# Designing an antibody Fv against RlpA: a worked example

The target is RlpA, a bacterial endolytic peptidoglycan transglycosylase, an enzyme that cuts the sugar strands of the cell wall. The sequence shown may be a single domain of it.

Target sequence: MKRCFLPLLLVSLLAGCAGSNMTGSGTGATERGNATYYAQRYGGRLTASGERLDLSAMTAAHRTLPFGTRVRVTRQDTGRQVTVRINDRGPYGRGRIIDLTPAAARRIGLIQAGVAPVSIEVVGQR

The site centers on a strand running from Gly44 to Thr47 and a second from Gly50 to Arg52. Helical Arg41 and Tyr42 lie to one side, and loop residues Ala48, Ser49, Phe67, Arg89 and Tyr92 complete the surface. It is a mixed patch: greasy at Leu46, aromatic at Tyr42, and positively charged at its several arginines.

The binder is an antibody Fv, with VH and VL each numbered sequentially from its own first residue.

Starting design (VH and VL): VH: EVQLVESGGGLVQPGGSLRLSCAASGFTFSSYVMHWVRQAPGKGLEWVAVISVKNGNTAYADSVKGRFTISADTSKNTAYLQMNSLRAEDTAVYYCARAELDRPYVLDYWGQGTLVTVSS VL: DIQMTQSPSSLSASVGDRVTITCRASQDIDTELAWYQQKPGKAPKLLIYSADTLQSGVPSRFSGSGSGTDFTLTISSLQPEDFATYYCQQYVTKHPTFGQGTKVEIK

Computed backbone of the complex, before any changes:
């Protein structure tokens, strides 16, 4: 995001804010792109936050948002919404900004669609 | 500099038990994921177990599930592998390895290993 | 379980040669693949992750490519210190698995 570095303090820039397209920071920050969802074979592996991936939970992967961040995911083509908690990193494929669990994806019809244009909005932090 | 030093290997009879230690230094231990990977003599690599040091979540290879327990002690910067009901096929060099939280299965640093021999 | 099959099992090459090692997954693993180098008597060392991303400190003569089920490790100009066994690893599933290894010998 444009504030990924605190300009001087986050000298641990080696890890940087690579890959963020968020507009704004904190609650209310938004990003547009495509959503996908985890295949079943990912179930049970450790996420980047150290949790086991529970495909029935309302969680998602995002490249840069802090773990525990809650985002509202809105399908741009249908207006359907789901709120998820960020507990993993990725996706890294072109144009994708968020990977949902199948349970969360089902709430917005993403299982049948496979991939859909979404906007995400930060609505809280745990 | 990052270091991972395994210890606790040795000769043990089938059915016996052994506890391996992996002493970590040079990085923030609680910010990493720890793994054990083994290599039987003359063979390839076999993943054994993983622990997220931050929250204690674990997973195990089917070949060791129920017999081996991975754990971590943040006060000592040490991961452990408790091995029970050992079998001849558990004979291997056991490596501990670490992974960053963001890529929890990418093993970016490995210890030099400790040999476990299970023999009558 | 996802099986990882490497080819060849071993090869001999001269210093300066271009060396290619392949790794095939029994199922689609996207790009969740890493490559490791192991010299005799030593621990493995990470070379590449995410199929094509070079680990910090690894010489640029190493490169990786592929997605889905077919992956390649390339050494563009083999050096004497590249004599080792190379392993691929998938990490899509909760039970990561390694290929059986490819031994590279210098003629």
């Amino acid at each position: 995001m444009k504030r990924c570095f605190l300009p001087l303090l986050l000298v641990s820039l080696l890890a940087g804010c690579a890959g963020s397209n968020m507009t704004g920071s904190g609650t209310g920050a938004t990003e547009r792109g495509n959503a996908t969802y985890y295949a079943q074979r990912y179930g049970g592996r450790l996420t980047a936050s150290g949790e086991r991936l529970d495909l029935s939970a309302m969680t998602a992967a995002h490249r840069t948002l802090p773990f525990g961040t809650r985002v509202r995911v809105t399908r741009q083509d249908t207006g359907r919404q789901v709120t998820v908690r960020i507990n993993d990193r990725g996706p890294y494929g072109r144009g994708r900004i968020i990977d949902l669990t199948p349970a969360a994806a089902r709430r917005i019809g993403l299982i049948q669609a496979g991939v859909a244009p979404v906007s995400i909005e930060v609505v809280g932090q745990r | 500099e990052v270091q991972l030093v395994e210890s606790g290997g040795g000769l043990v009879q089938p059915g016996g038990s052994l506890r391996l230690s992996c002493a970590a230094s040079g990085f923030t231990f609680s910010s990493y994921v720890m793994h054990w990977v083994r290599q039987a003599p003359g063979k390839g690599l076999e993943w054994v177990a993983v622990i997220s040091v931050k929250n204690g979540n674990t997973a195990y290879a089917d070949s060791v599930k129920g017999r081996f327990t991975i754990s971590a002690d943040t006060s000592k910067n040490t991961a452990y592998l408790q091995m029970n009901s050992l079998r001849a096929e558990d004979t291997a060099v056991y490596y501990c390895a670490r992974a960053e939280l963001d890529r929890p299965y990418v093993l970016d640093y490995w210890g030099q290993g400790t040999l476990v021999t299970v023999s009558s | 379980d996802i099986q990882m099959t490497q080819s060849p099992s071993s090869l001999s090459a001269s210093v300066g040669d271009r060396v290619t090692i392949t790794c095939r997954a029994s199922q689609d693993i996207d790009t969740e693949l890493a490559w490791y180098q192991q010299k005799p008597g030593k621990a493995p060392k990470l070379l590449i992750y995410s199929a094509d991303t070079l680990q910090s400190g690894v010489p640029s003569r190493f490169s990786g490519s592929g997605s889905g089920t077919d992956f390649t490790l390339t050494i563009s100009s083999l050096q004497p210190e590249d004599f080792a066994t190379y392993y691929c690893q998938q990490y899509v599933t909760k039970h990561p698995t390694f290929g059986q290894g490819t031994k590279v010998e210098i003629k």

At the start, VH covers Leu46, Gly50, Arg52 and Arg89, while VL covers Arg41, Tyr42, Gly44 and Arg45. The structures are computed models, and every verdict on binding rests on a predicted interface score, not a measurement. Each variant below is compared with the running best at that point.

## 1. VH Asn55 to Ser

Asn55 sits in CDR-H2, where its side chain hydrogen-bonds to the backbone of target Gly50 and rests against that residue. The substitution puts a shorter polar side chain there.

This variant is predicted to boost binding, and it becomes the running best. Ser55 keeps both contacts with Gly50, while a salt bridge between VL Asp30 and target Arg41 disappears. The listed contacts do not explain the gain; perhaps a smaller polar group simply suits the surface beside Gly50 better.

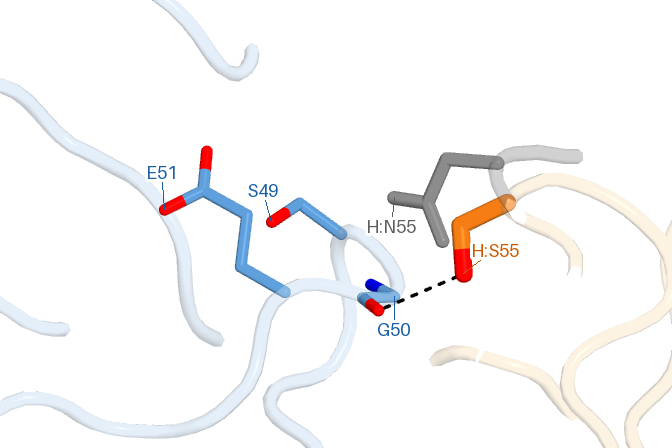
Close-up of VH Asn55 to Ser, with the old side chain in gray, the new one in orange, and target Ser49, Gly50 and Glu51 in blue. In every panel, a dashed line is a polar contact in that particular model; a bond that most other predictions lack is treated as absent in the text.

## 2. VH Thr58 to Val

Thr58, also in CDR-H2, meets target Arg52 through a hydrogen bond from its own backbone. Val is similar in size but lacks the hydroxyl.

Predicted binding is essentially unchanged, and the running best stays in place. Val58 makes the same backbone bond, which probably explains the tolerance. Elsewhere the model regains the salt bridge from VL Asp30 to Arg41 but loses the one from VH Asp102 to Arg89.

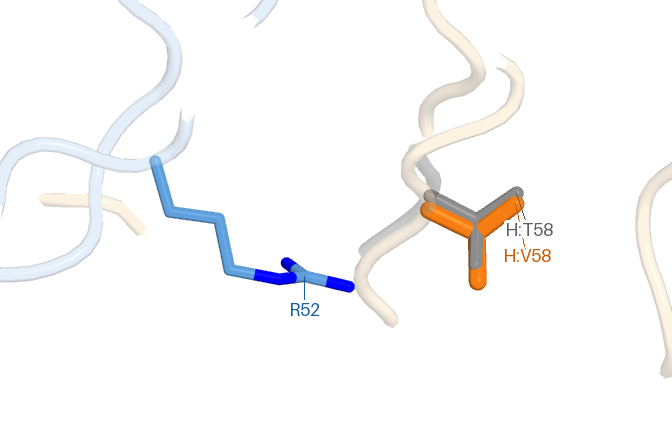
Close-up of VH Thr58 to Val beside target Arg52.

## 3. VL Val92 to Leu

Val92 lies in CDR-L3, in contact with target Arg41 and Tyr42. Leu offers a larger hydrophobic side chain.

The variant is predicted to bind about as well as the running best, which is retained. Leu92 still covers Arg41 and Tyr42, and its backbone adds a hydrogen bond to Arg45. Against that, VL Asp28 loses a salt bridge with Arg41, so gain and loss may roughly cancel.

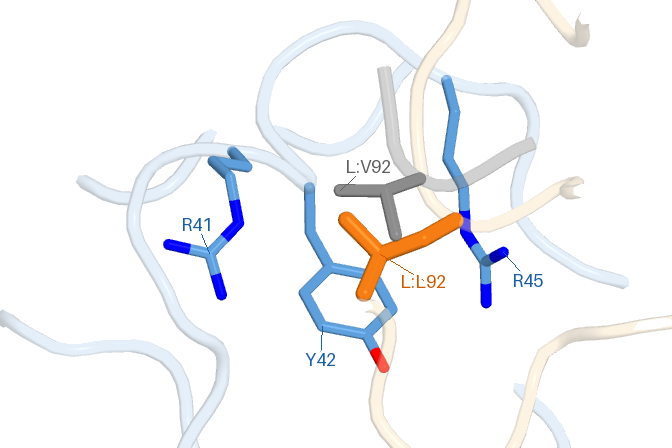
Close-up of VL Val92 to Leu near target Arg41, Tyr42 and Arg45.

## 4. VL Val92 to Ile

The same position is now changed to Ile, again starting from Val92 and its contacts with Arg41 and Tyr42. Ile has as many carbons as Leu, but branches next to the backbone, as Val does.

Predicted binding is stronger, and Ile92 is carried forward. It touches the same two target residues. VH Ser52 and Pro104 now reach Leu46, and VL Asp28 lies against Arg41, though the Asp102 to Arg89 salt bridge is lost. Since Leu brought no such gain, side-chain shape may matter here more than size alone.

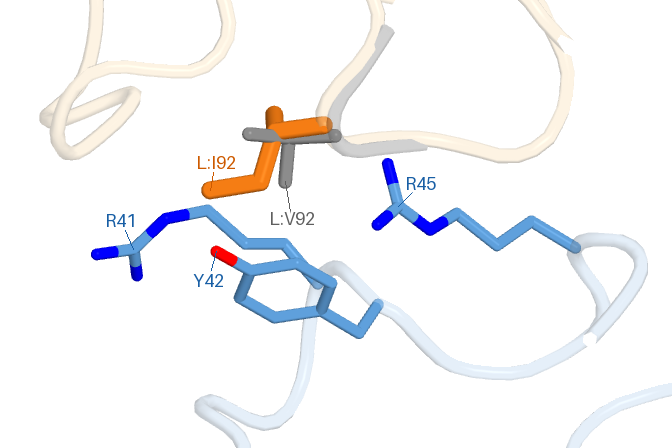
Close-up of VL Val92 to Ile near target Arg41, Tyr42 and Arg45.

## 5. VH Ser52 to Arg

Ser52 is a small CDR-H2 residue lying against target Leu46. Arg is long and positively charged.

This variant is predicted to diminish binding severely, and it is set aside. The model no longer places the binder on the site with any confidence, so there are no new contacts to interpret. A plausible cause is the bulk and charge of Arg, forced in beside a hydrophobic residue.

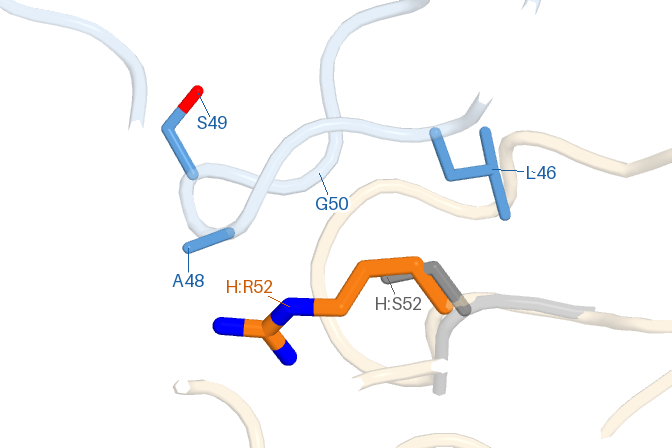
Close-up of VH Ser52 to Arg near target Leu46, Ala48, Ser49 and Gly50.

## 6. VH Tyr105 to Glu

Tyr105, in CDR-H3, lies over target Arg45 and Leu46, and its side chain hydrogen-bonds to the backbone of Leu46. Glu replaces the aromatic ring with a short acidic chain.

Predicted binding is far weaker, and Tyr105 stays. Once again the modelled complex has no trustworthy arrangement. Glu could in principle attract Arg45, but it cannot supply the ring's broad hydrophobic surface, which is probably the greater loss.

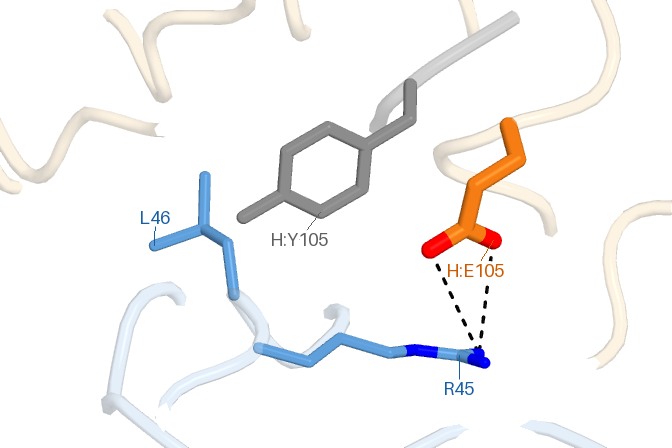
Close-up of VH Tyr105 to Glu near target Arg45 and Leu46.

## 7. VL Glu32 to Ala

In the running best, Glu32 of CDR-L1 lies against target Tyr42 and forms a salt bridge with Arg45. Ala removes both the charge and most of the side chain.

The variant is predicted to bind much more weakly, and Glu32 is kept. Ala32 has no lasting contact with the target, and contacts from VH Ser52, VH Pro104 and VL Asp30 vanish too. The small side chain probably leaves Tyr42 uncovered, but this substitution alone cannot separate lost bulk from lost charge.

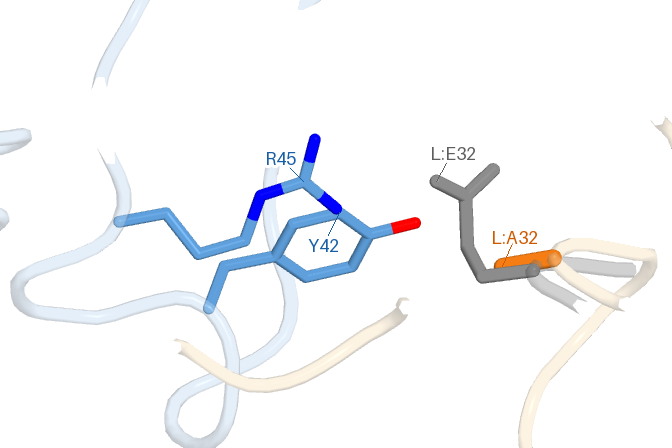
Close-up of VL Glu32 to Ala near target Tyr42 and Arg45.

## 8. VH Val33 to Phe

Val33, in CDR-H1, only grazes target Leu46. Phe is larger and aromatic.

This substitution is predicted to boost binding, and Phe33 joins the running best. It now covers Leu46, Ala48 and Gly50. The Asp102 to Arg89 salt bridge returns, and VH Arg103 meets Tyr92, although VH Ser52 and Pro104 give up Leu46. The likely reason is the hydrophobic surface that the larger ring brings to the strand.

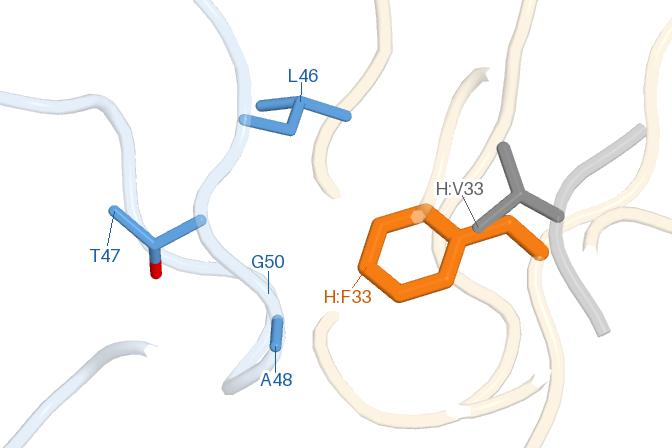
Close-up of VH Val33 to Phe near target Leu46, Thr47, Ala48 and Gly50.

## 9. VL Thr93 to Tyr

Thr93 of CDR-L3 has only marginal contact with target Arg41 and Arg45. Tyr is far bulkier.

Predicted binding is much weaker, and Thr93 remains. Yet Tyr93 gains a hydrogen bond to Arg41 and lies against Arg41 and Tyr42. Meanwhile VH Tyr105 loses Leu46, and VL Asp30 and Glu32 lose contacts with Tyr42. The added bulk probably displaces neighbors that matter more.

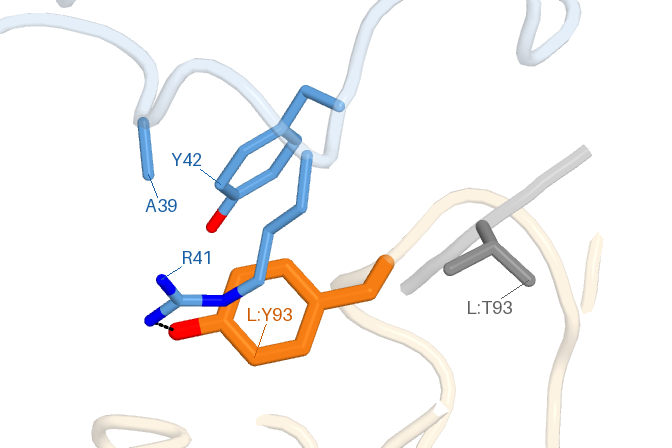
Close-up of VL Thr93 to Tyr near target Ala39, Arg41 and Tyr42.

## 10. VL Lys94 to Pro

Lys94, next along CDR-L3, rests against target Gly44 and Arg45. Pro is uncharged and more rigid.

The variant is predicted to diminish binding, so Lys94 is retained. Pro94 touches the same two residues, and VH Leu101 even gains Ala48 and Phe67. The contacts therefore do not account for the drop.

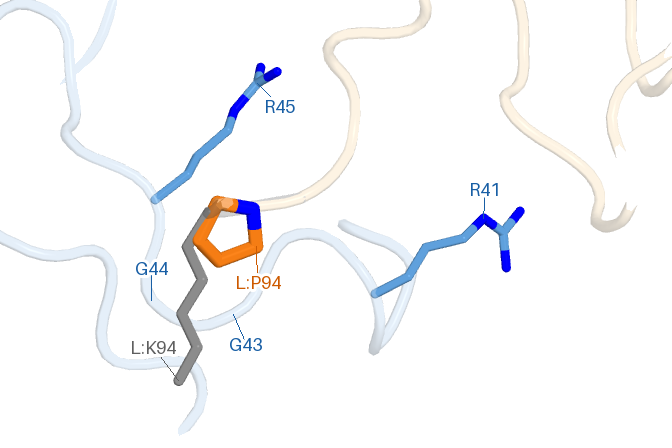
Close-up of VL Lys94 to Pro near target Arg41, Gly43, Gly44 and Arg45.

## 11. VH Asn57 to Ser

Asn57 of CDR-H2 lies against target Leu46, and its side chain hydrogen-bonds to the backbone of Gly50. Ser is shorter but still polar.

Predicted binding is weaker, and Asn57 stays. Ser57 preserves both contacts, so the position itself offers no clear explanation. In CDR-H3, Arg103 loses Tyr92 and Pro104 loses Ala48, while Leu101 gains Ala48 and Phe67; that rearrangement may contribute.

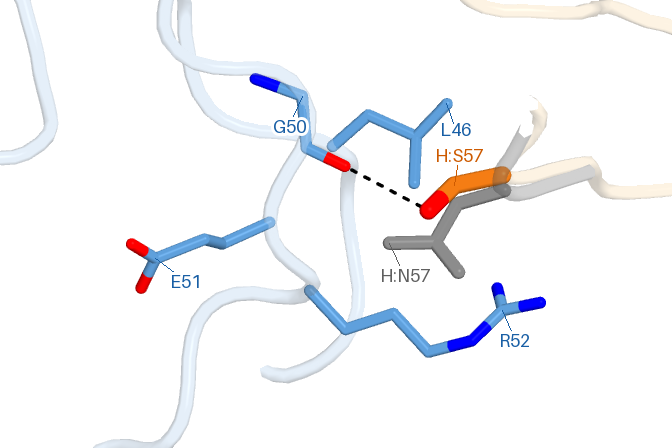
Close-up of VH Asn57 to Ser near target Leu46, Gly50, Glu51 and Arg52.

## 12. VH Pro104 to Glu

Pro104 of CDR-H3 sits against target Ala48. Glu introduces a flexible, negatively charged side chain.

This variant is predicted to bind less well, and Pro104 is kept. Glu104 nonetheless forms a salt bridge with Arg45, hydrogen-bonds to the backbone of Ala48, and touches Thr47 and Ala48. It also comes near target Asp88, whose like charge may repel it, and VH Val50 loses Leu46.

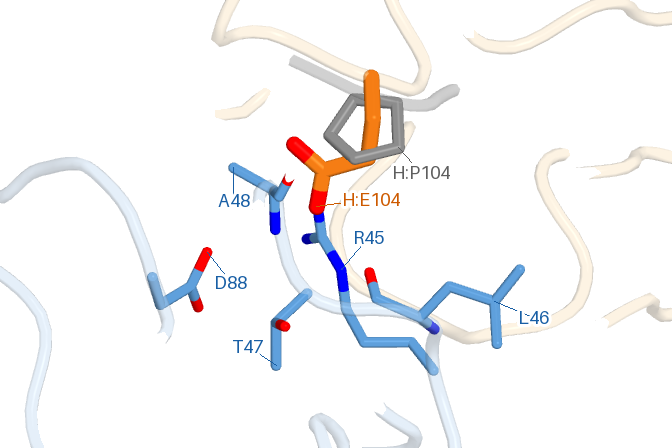
Close-up of VH Pro104 to Glu near target Arg45, Leu46, Thr47, Ala48 and Asp88.

## 13. VL Glu32 to Leu

Glu32 is revisited, still lying against Tyr42 and paired with Arg45. Leu removes the charge but keeps a sizeable side chain.

Predicted binding holds level, and the running best does not change. Leu32 keeps the contact with Tyr42 without the salt bridge, while VH Tyr105 loses its contact with Leu46. Set beside the Ala variant, this suggests that covering Tyr42 matters more than the charge.

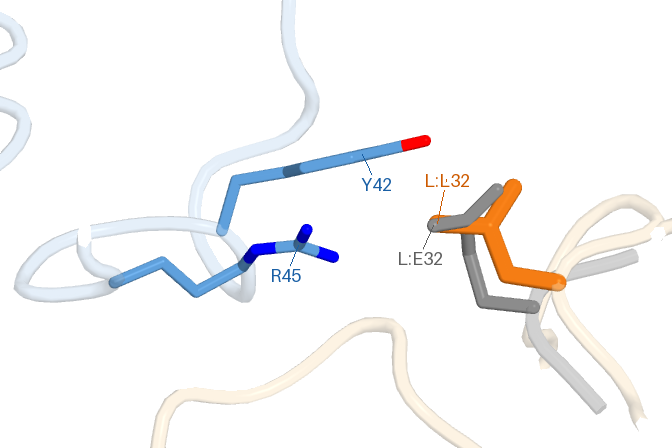
Close-up of VL Glu32 to Leu near target Tyr42 and Arg45.

## 14. VH Lys54 to Arg

Lys54 of CDR-H2 makes only slight contact with target Ala48, Ser49 and Phe67. Arg keeps the positive charge on a larger end group.

The variant is predicted to perform about the same, and Lys54 stays. Arg54 hydrogen-bonds to the backbone of Ala48 and lies against Phe67, but VH Tyr105 loses Leu46, which may offset the gain.

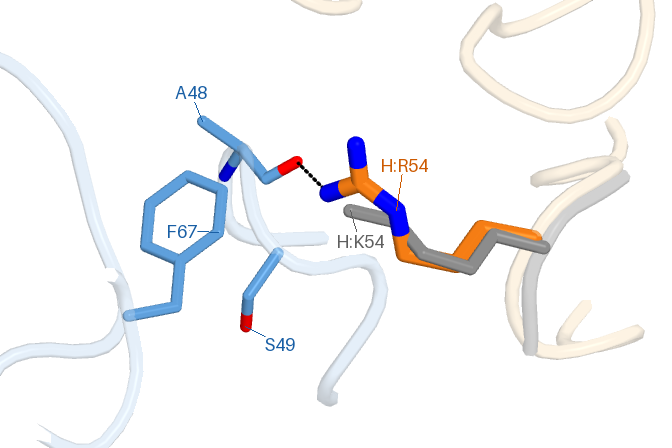
Close-up of VH Lys54 to Arg near target Ala48, Ser49 and Phe67.

## 15. VH Thr58 to Gln

Thr58 still bonds to target Arg52 through its backbone. Gln is longer and polar.

No real change in binding is predicted, and Thr58 is retained. Gln58 makes the same backbone bond. As with Val, the side chain appears to matter little.

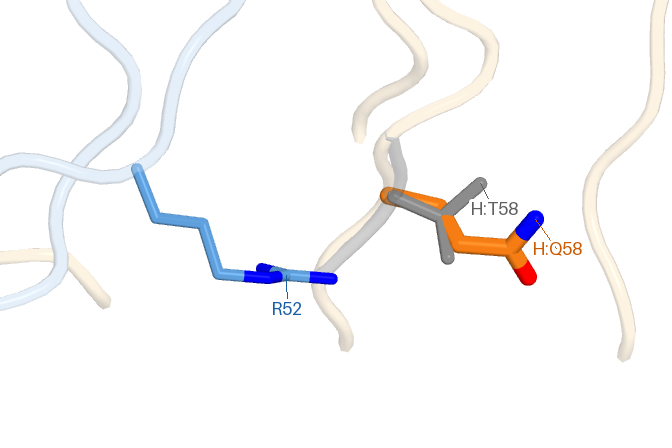
Close-up of VH Thr58 to Gln beside target Arg52.

## 16. VH Phe33 to Ile

Phe33 covers target Leu46, Ala48 and Gly50. Ile is hydrophobic too, but smaller and not aromatic.

Predicted binding is far weaker, and Phe33 stays. Ile33 holds no steady contact with the target, and VH Arg103 and Pro104 lose Tyr92 and Ala48. Hydrophobic character alone seems insufficient; the size and flat surface of the ring probably matter.

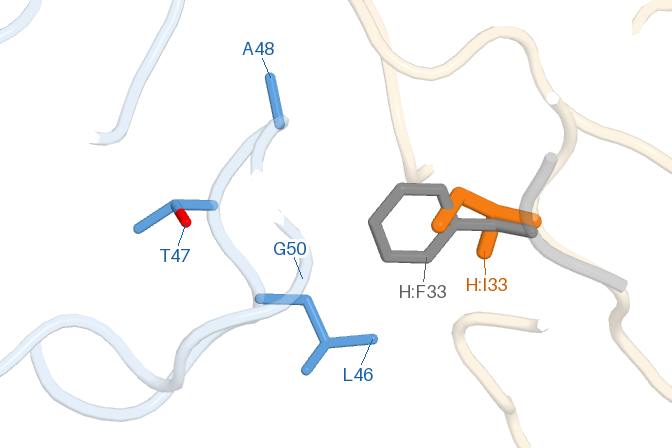
Close-up of VH Phe33 to Ile near target Leu46, Thr47, Ala48 and Gly50.

## The best design

The overall best carries three substitutions: VH Asn55 to Ser, VL Val92 to Ile and VH Val33 to Phe. It is predicted to bind far more strongly than the starting design, with a confidently modelled interface.

Final design (VH and VL): VH: EVQLVESGGGLVQPGGSLRLSCAASGFTFSSYFMHWVRQAPGKGLEWVAVISVKSGNTAYADSVKGRFTISADTSKNTAYLQMNSLRAEDTAVYYCARAELDRPYVLDYWGQGTLVTVSS VL: DIQMTQSPSSLSASVGDRVTITCRASQDIDTELAWYQQKPGKAPKLLIYSADTLQSGVPSRFSGSGSGTDFTLTISSLQPEDFATYYCQQYITKHPTFGQGTKVEIK

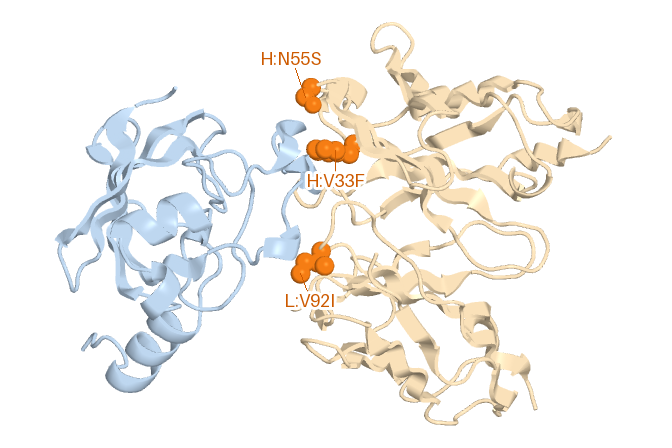
The whole final complex, with the target in pale blue, the binder in pale orange, and the side chains that differ from the start as orange spheres.

## What this target wants from a binder

The predictions favor a hydrophobic and aromatic core over the strand around Leu46. VH position 33 wants Phe, with Val weaker and Ile much weaker, and VH position 105 favors Tyr over Glu. Beside them, VH position 52 should stay small, since Arg there is predicted to be ruinous.

Near Gly50, Ser is preferred to Asn at VH position 55, but Asn to Ser at position 57, so neighboring polar positions are not interchangeable. VH position 58 accepts Thr, Val or Gln, apparently because its backbone makes the contact. Lys and Arg serve equally well at VH position 54.

On the VL side, Ile is the best of the three residues tried at position 92. Position 32 needs enough side chain to cover Tyr42: Glu and Leu are comparable, Ala much poorer. Thr at position 93 and Lys at position 94 are favored over Tyr and Pro, though the contacts leave the case of Lys94 unexplained.

The target's arginines invite acidic partners, but a new salt bridge is no guarantee of improvement, as Glu at VH position 104 shows. The pairing of VH Asp102 with Arg89 comes and goes in the models without tracking predicted binding, and Asp102 itself was never substituted. What the predictions most clearly advise against is bulk or charge that disturbs the contacts around Leu46 and Tyr42.